Biochemist: The target is a peptidase C39-like domain-containing protein from Chloroflexota: MEPGLGTQFSHIRKLERLKIAVTYRMCGALEELYTFLTAGWPCIASVQTQELPYWNGVNVYHAVVVVGMDATQVYLNDPELPAGPVPVSLRDFDLAWLAQDETYAVISN

The starting binder is: MKTIDVSIDQIAALIAALDEVERADEPTELIIRDTNGNVMIRRTAGPDLSEVSGEYIPPSQRQ

The two are predicted to dock like this:
């Protein structure tokens, strides 16, 4: 796929034109995601799929929704899977997320 | 009126829907659902984003 197409993750901020609040962050931390999750807000994360084991080495830019997290795993809803949430280790998620500069968005009020 | 109904899980569709709403010649309704299918956000916008209105349903009310 060509880089720089209009489907870039940062384009989610266009929701603000409809008066929808978007928190858009780079260089995030797992603690930040956990804080939003405990408040009831799913986090949309930009990832490189190569680091996600269930992608079997396929490497594309992708967005997943973090819907849960515990001491060992992050729970993802991935639109490419027929069912979710799928667990991945904190290490694997952190690597996939780091590959996209730890970028995430939270859609709120 | 055109209704666009997407899940928060469908980021590419969300982004495309915004471009469609922005360029629409008719009023457009955007519905964003959470991962459980509950309406999270509803917005109605006129052509060129005139008269944006709607509601937001906080997580505490979607249990």
């Amino acid at each position: 796929m060509e880089p720089g197409l209009g489907t870039q993750f940062s384009h989610i901020r266009k929701l603000e034109r409809l008066k929808i609040a978007v928190t858009y962050r780079m260089c995030g931390a797992l603690e930040e995601l956990y804080t939003f999750l405990t408040a009831g807000w799913p986090c949309i994360a930009s990832v490189q799929t190569q680091e996600l084991p269930y992608w079997n080495g396929v490497n594309v830019y992708h967005a997943v929704v973090v819907v849960g997290m515990d001491a060992t795993q992050v729970y993802l809803n991935d639109p490419e899977l027929p069912a979710g949430p799928v667990p991945v280790s904190l290490r694997d998620f952190d690597l996939a997320w780091l590959a996209q500069d730890e970028t995430y968005a939270v859609i709120s009020n | 009126m055109k209704t666009i109904d997407v899940s928060i899980d469908q980021i590419a569709a969300l982004i495309a829907a915004l471009d469609e709403v922005e360029r629409a010649d008719e009023p457009t309704e955007l519905i964003i659902r959470d991962t459980n299918g509950n309406v999270m956000i509803r917005r109605t916008a006129g052509p060129d984003l005139s008269e944006v209105s709607g509601e937001y349903i906080p997580p505490s009310q979607r249990q």

Structural biologist: All structures and binding effects here are computed predictions, not measurements.

Biochemist: How would you categorise the binder substitution tyrosine 56 to leucine?

Structural biologist: Affinity-neutral, as predicted. In the binder's fourth strand, Tyr56 lies against target Trp41, Ser108 and Asn109. Leucine reaches only Asn109, so the ring seems dispensable.

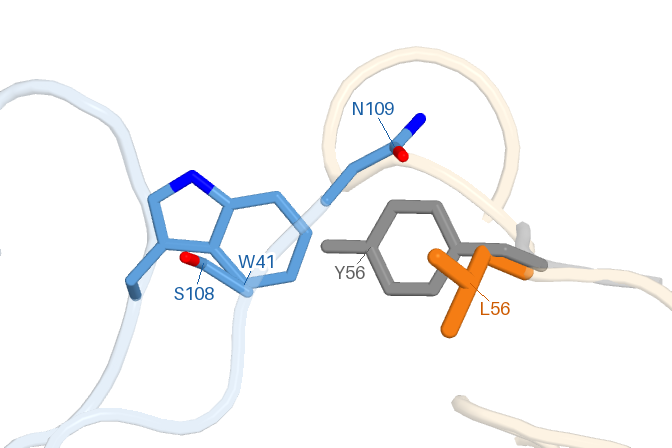
Tyrosine 56 (old side chain, gray) to leucine (new, orange), with target Trp41, Ser108 and Asn109 (blue). Only one of the repeated predictions is pictured each time, with dashes for its possible hydrogen bonds; some don't hold up in repeat predictions, and the text doesn't count them.

Biochemist: If I introduce tyrosine 56 to phenylalanine, does predicted binding go down?

Structural biologist: No, it holds steady. Phenylalanine keeps all three contacts, suggesting the hydroxyl adds little.

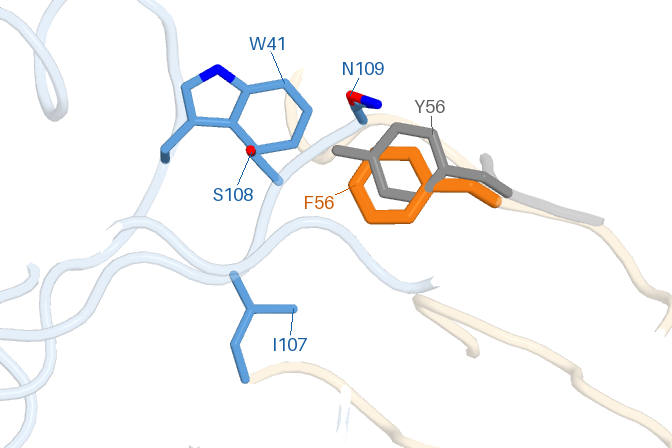
Tyrosine 56 to phenylalanine, with target Trp41, Ile107, Ser108 and Asn109.

Biochemist: Classify the expected effect of isoleucine 15 to valine.

Structural biologist: Unchanged. This binder helix residue touches target His11 and Ile12. The shorter valine loses Ile12 at no apparent cost.

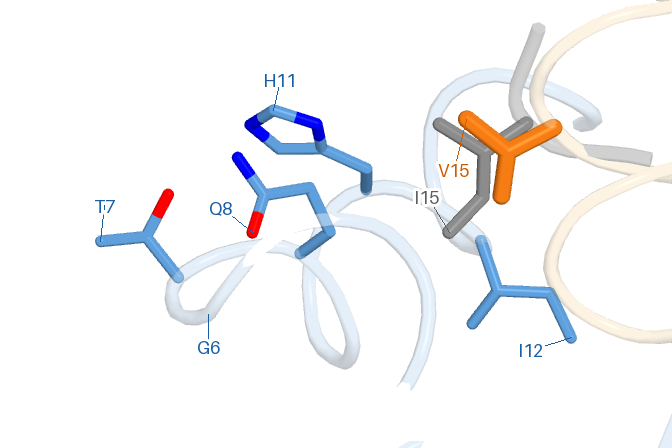
Isoleucine 15 to valine, with target residues including His11 and Ile12.

Biochemist: Is modelled binding better after glutamate 22 to aspartate plus methionine 40 to alanine?

Structural biologist: Not better; unchanged. On the helix, aspartate preserves the salt bridge to target Arg17. In the third strand, alanine gives up methionine's contacts with target Trp41 and Ile107.

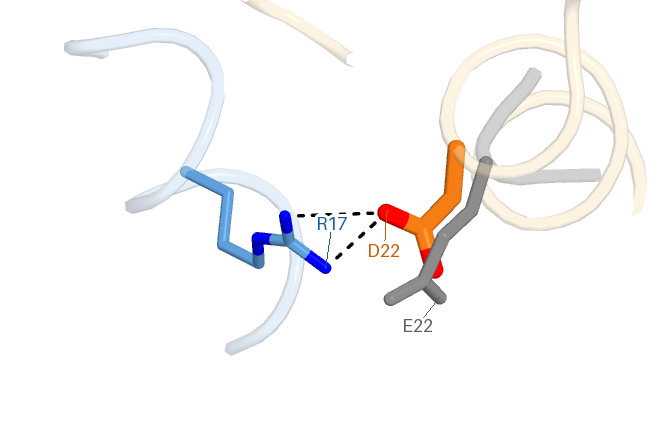
Glutamate 22 to aspartate, with target Arg17.

Biochemist: Where does tyrosine 56 to aspartate fall?

Structural biologist: Strongly affinity-enhancing in the model, and it becomes the current lead. Aspartate touches only target Asn109, as leucine does, so its own contacts don't explain the gain. Elsewhere, binder Ile11 adds target Val65 and Pro79, and the binder's Met40 backbone hydrogen-bonds to Asn109. The small acidic residue may let the binder settle differently.

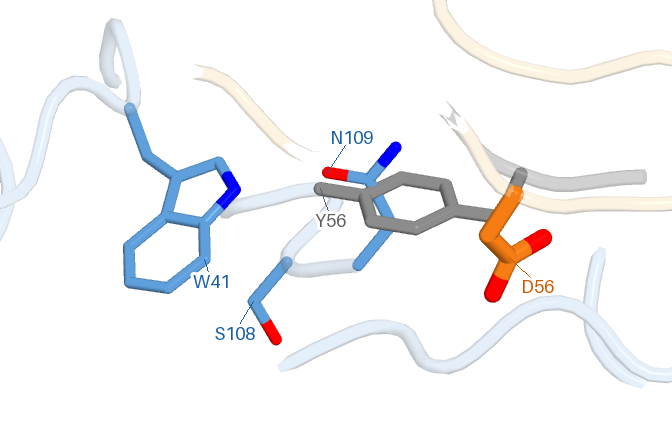
Tyrosine 56 to aspartate, with target Trp41, Ser108 and Asn109.

Biochemist: Does predicted binding go down with leucine 18 to proline plus threonine 35 to valine?

Structural biologist: Yes, it drops. Proline keeps this helix position against target Lys14 and Leu15, while valine, in a loop, keeps target Val67 but loses Pro42. Binder Ile11 also leaves target Ile44, Ala63 and Val65, which may matter more. Neither substitution can be blamed alone.

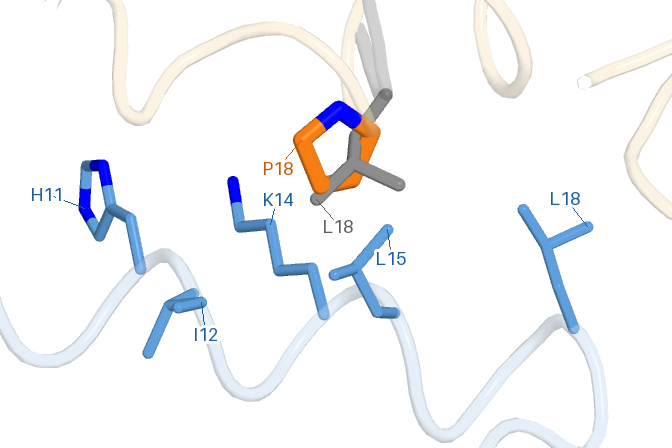
Leucine 18 to proline, with target residues including Lys14 and Leu15.

Biochemist: How does expected binding change with isoleucine 11 to tryptophan plus leucine 18 to proline?

Structural biologist: It increases, and both carry forward into the current lead. On the helix, tryptophan retains target Ile44 and Ala63 and trades Val65 and Pro79 for Phe9 and Ile12. Its broad ring plausibly fills that hydrophobic patch better. Proline keeps its neighbours, and binder Leu14 gains target Ile12 and Ile107. The credit belongs to the pair.

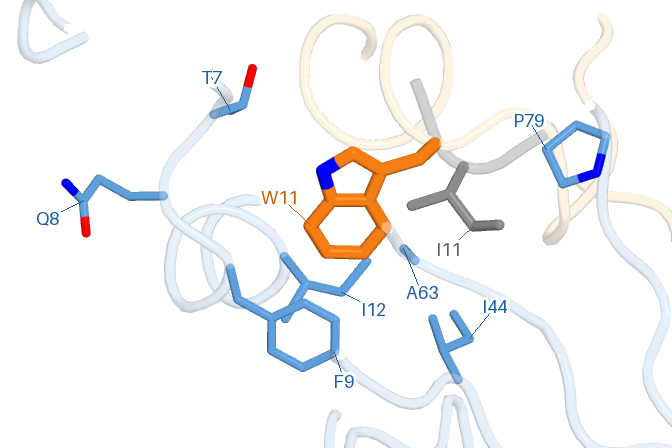
Isoleucine 11 to tryptophan, with target residues including Phe9, Ile12, Ile44 and Ala63.

Biochemist: Is predicted binding better after threonine 35 to valine plus alanine 45 to tyrosine?

Structural biologist: No, it's worse. Valine adds target Val67 to Val65 and Asn77. In the third strand, alanine only grazes target Leu18, whereas tyrosine packs against it and hydrogen-bonds to its backbone. But binder Arg43 loses its packing there, so tyrosine may be crowding it.

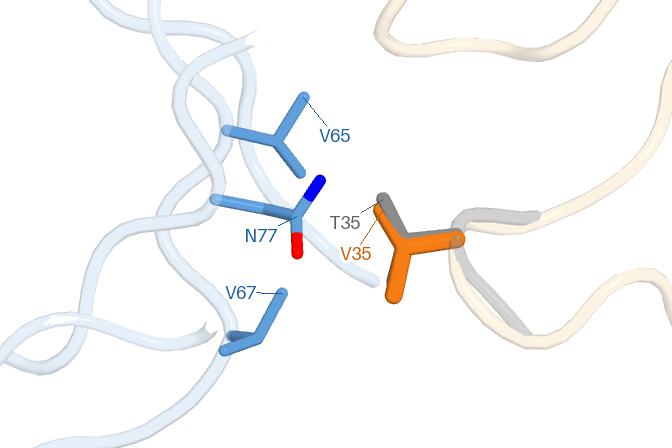
Threonine 35 to valine, with target Val65, Val67 and Asn77.

Biochemist: Categorise aspartate 9 to glutamate.

Structural biologist: Predicted to be affinity-neutral. The longer loop side chain keeps target Val65 and adds a hydrogen bond to Asn77, perhaps only replacing bonds to water.

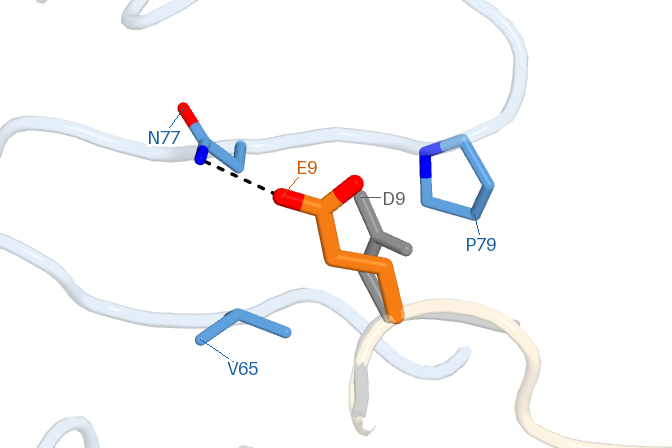
Aspartate 9 to glutamate, with target Val65, Asn77 and Pro79.

Biochemist: If I introduce proline 18 to tyrosine and aspartate 56 to tyrosine, does modelled binding go down?

Structural biologist: Yes, sharply. Tyr18 adds target Leu18 and a hydrogen bond to Arg17, and Tyr56 regains target Trp41 and Ser108. However, binder Ile15 loses its backbone hydrogen bond to target Lys14. Giving up Asp56 probably contributes, given its earlier benefit.

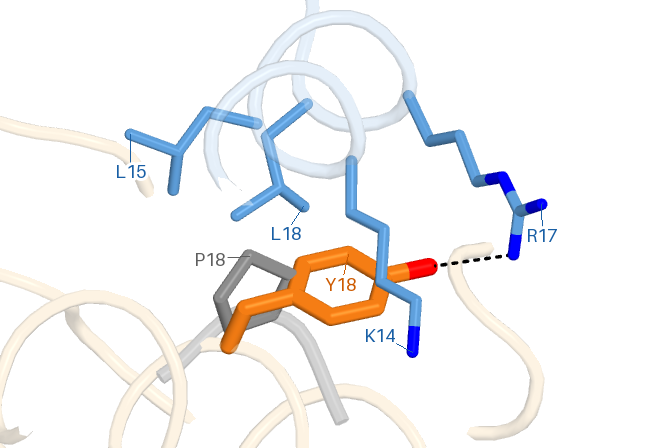
Proline 18 to tyrosine, with target Lys14, Leu15, Arg17 and Leu18.

Biochemist: Classify the predicted effect of glutamine 10 to methionine plus arginine 43 to lysine.

Structural biologist: Decreased. Either residue at loop position 10 just brushes target Pro79. Arg43, in the third strand, hydrogen-bonds to the backbones of target Leu18 and Lys19 and rests against Leu18 and Ile20. Lysine loses both Leu18 interactions, possibly because one amino group cannot span what arginine's guanidinium does.

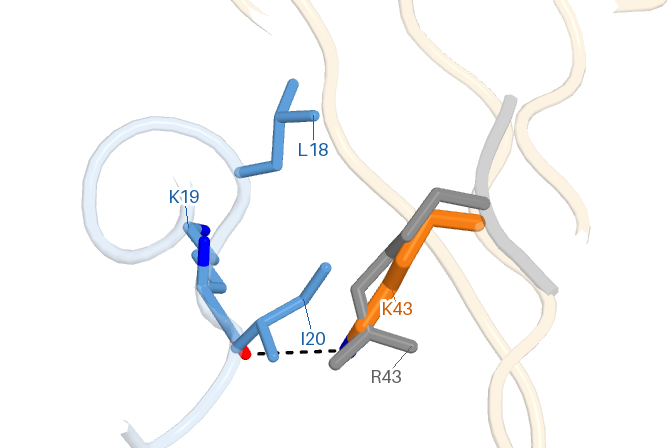
Arginine 43 to lysine, with target Leu18, Lys19 and Ile20.

Biochemist: Is expected binding better after isoleucine 8 to glutamate?

Structural biologist: Not better; about the same. This loop residue keeps target Val65 and swaps Pro42 for Ile44. It apparently needn't be hydrophobic.

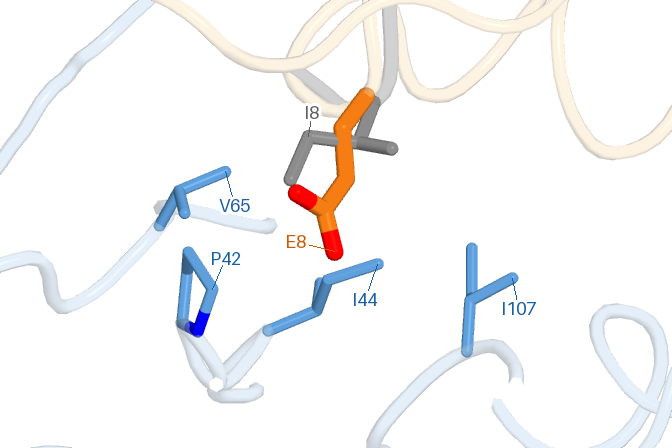
Isoleucine 8 to glutamate, with target Pro42, Ile44, Val65 and Ile107.

Biochemist: Which category fits tryptophan 11 to isoleucine plus aspartate 56 to tyrosine?

Structural biologist: Affinity-reducing, by prediction. Isoleucine gains target Val64, Val65 and Pro79 but leaves Phe9 and Ile12. Tyrosine regains target Trp41 and hydrogen-bonds to the Ser108 backbone. Both substitutions undo parts of earlier gains, and their shares are unclear.

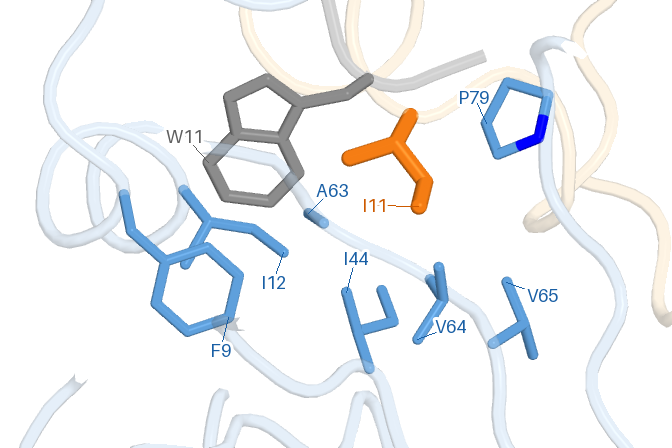
Tryptophan 11 to isoleucine, with target residues including Phe9, Ile12, Val65 and Pro79.

Biochemist: Does predicted binding go down with threonine 35 to valine alone?

Structural biologist: No, it holds steady. Valine, similar in size but nonpolar, again adds target Val67. That points to binder Tyr45, or the combination, as the trouble when those two are paired.

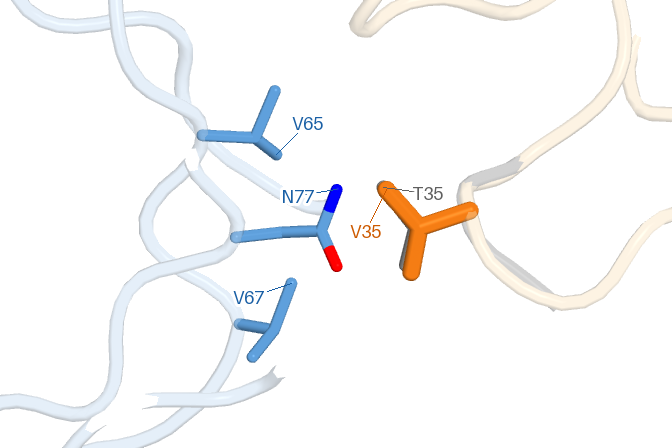
Threonine 35 to valine, with target Val65, Val67 and Asn77.

Biochemist: How would you classify aspartate 19 to tyrosine plus valine 52 to asparagine?

Structural biologist: Modelled binding is greatly decreased. On the helix, Asp19 forms salt bridges with target Lys14 and Arg17, while Val52, in a loop, lies against target Leu18 and Lys19. Neither replacement holds a stable contact, so lost charge pairing, lost nonpolar packing or both could be responsible.

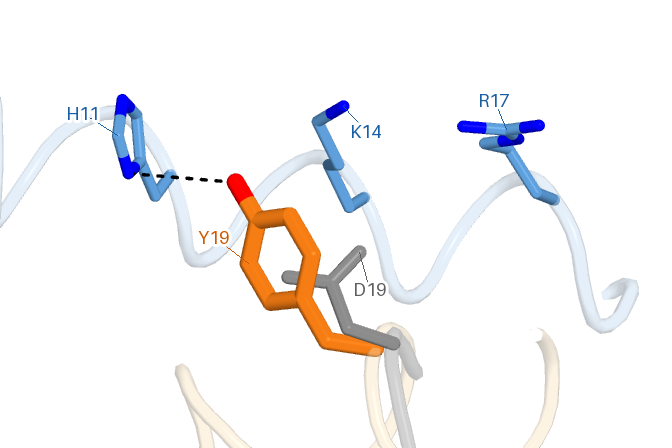
Aspartate 19 to tyrosine, with target His11, Lys14 and Arg17.

Biochemist: Is predicted binding better after glutamate 20 to alanine?

Structural biologist: Not better; unchanged. Neither side chain at this helix position makes lasting contact with the target.

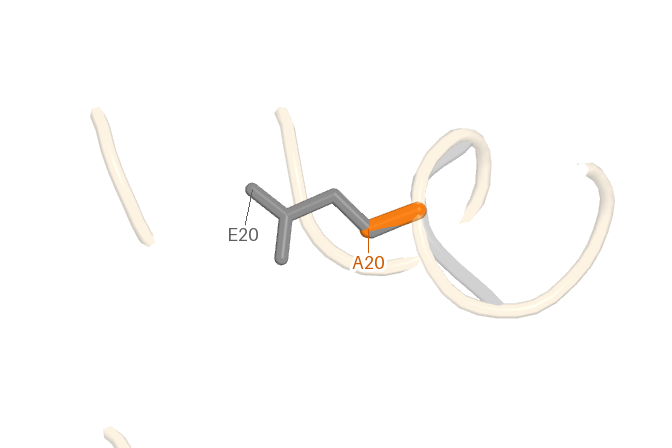
Glutamate 20 to alanine, with no target residue close enough to draw.

Biochemist: Categorise glutamine 10 to methionine plus leucine 49 to methionine.

Structural biologist: Affinity-neutral in the model. Met10 now rests on target Pro79, and Met49, in a loop, adds target Leu18 to Arg17. Since Met10 is tolerated here, Lys43 looks the likelier cause of the earlier drop.

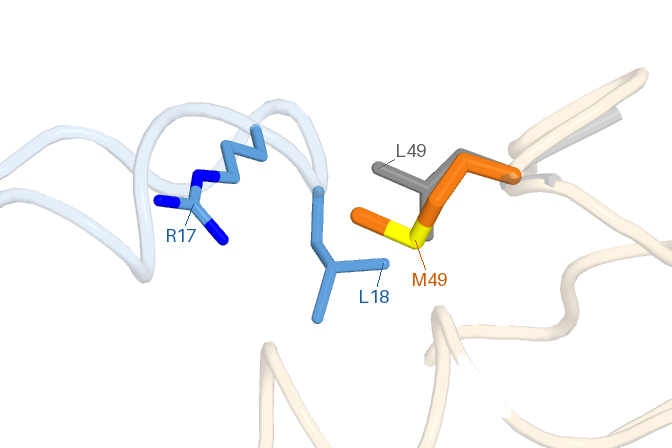
Leucine 49 to methionine, with target Arg17 and Leu18.

Biochemist: If I introduce arginine 43 to tryptophan and valine 52 to arginine, does expected binding go down?

Structural biologist: Yes, steeply. Tryptophan keeps the target Leu18 and Ile20 contacts but loses the hydrogen bond to the Lys19 backbone. Arg52 loses valine's contacts, and its charge may suit this basic stretch poorly.

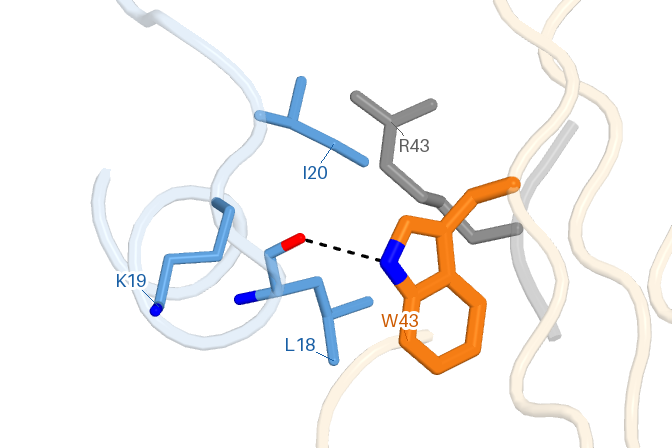
Arginine 43 to tryptophan, with target Leu18, Lys19 and Ile20.

Biochemist: Classify the predicted effect of arginine 43 to tryptophan alone.

Structural biologist: Greatly decreased, so this substitution suffices for a large loss. Tryptophan holds target Leu18 but loses Lys19 and Ile20, and binder Val52 loses its contacts too. The rigid ring has only one hydrogen-bond donor and may displace its neighbour.

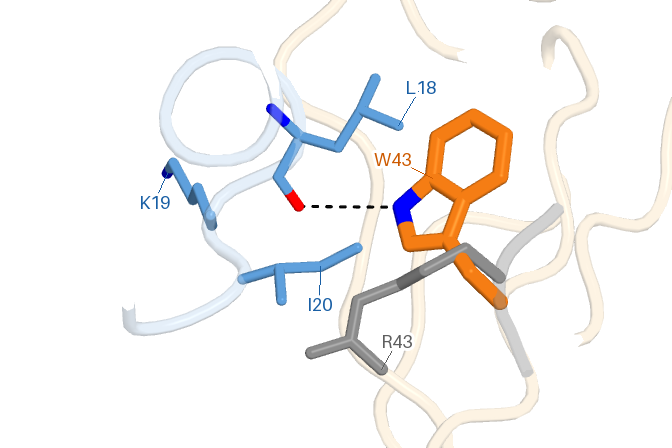
Arginine 43 to tryptophan, with target Leu18, Lys19 and Ile20.

Biochemist: Which variant is best overall?

Structural biologist: The one combining isoleucine 11 to tryptophan, leucine 18 to proline and tyrosine 56 to aspartate. It has a confidently modelled interface and is predicted to bind far better than the starting binder.

Its sequence is: MKTIDVSIDQWAALIAAPDEVERADEPTELIIRDTNGNVMIRRTAGPDLSEVSGEDIPPSQRQ

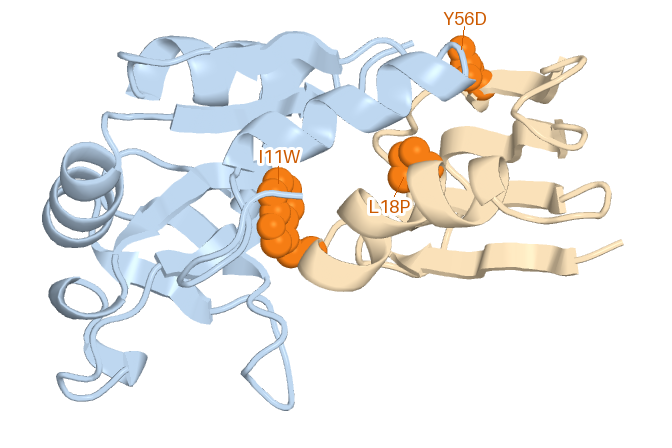
The final complex, with the target pale blue, the binder pale orange and changed side chains as orange spheres.

Biochemist: So what does this target want from a binder?

Structural biologist: The predictions favor aspartate at binder position 56, beside target Asn109, and arginine at 43, bonding to the backbones of target Leu18 and Lys19. They favor tryptophan at 11, against target Phe9, Ile12, Ile44 and Ala63, together with proline at 18, though neither is isolated. Acidic Asp19 facing target Lys14 and Arg17, and small nonpolar Val52 against target Leu18, look worth keeping, with the same caveat. Binder positions 8, 9, 15, 20 and 35 tolerate the single substitutions tried.

The predictions disfavor tryptophan at 43, a return to tyrosine at 56 and, less certainly, lysine at 43, tyrosine at 45 and polar residues at 52. Extra contacts alone are a poor guide, since several variants add them with no predicted benefit.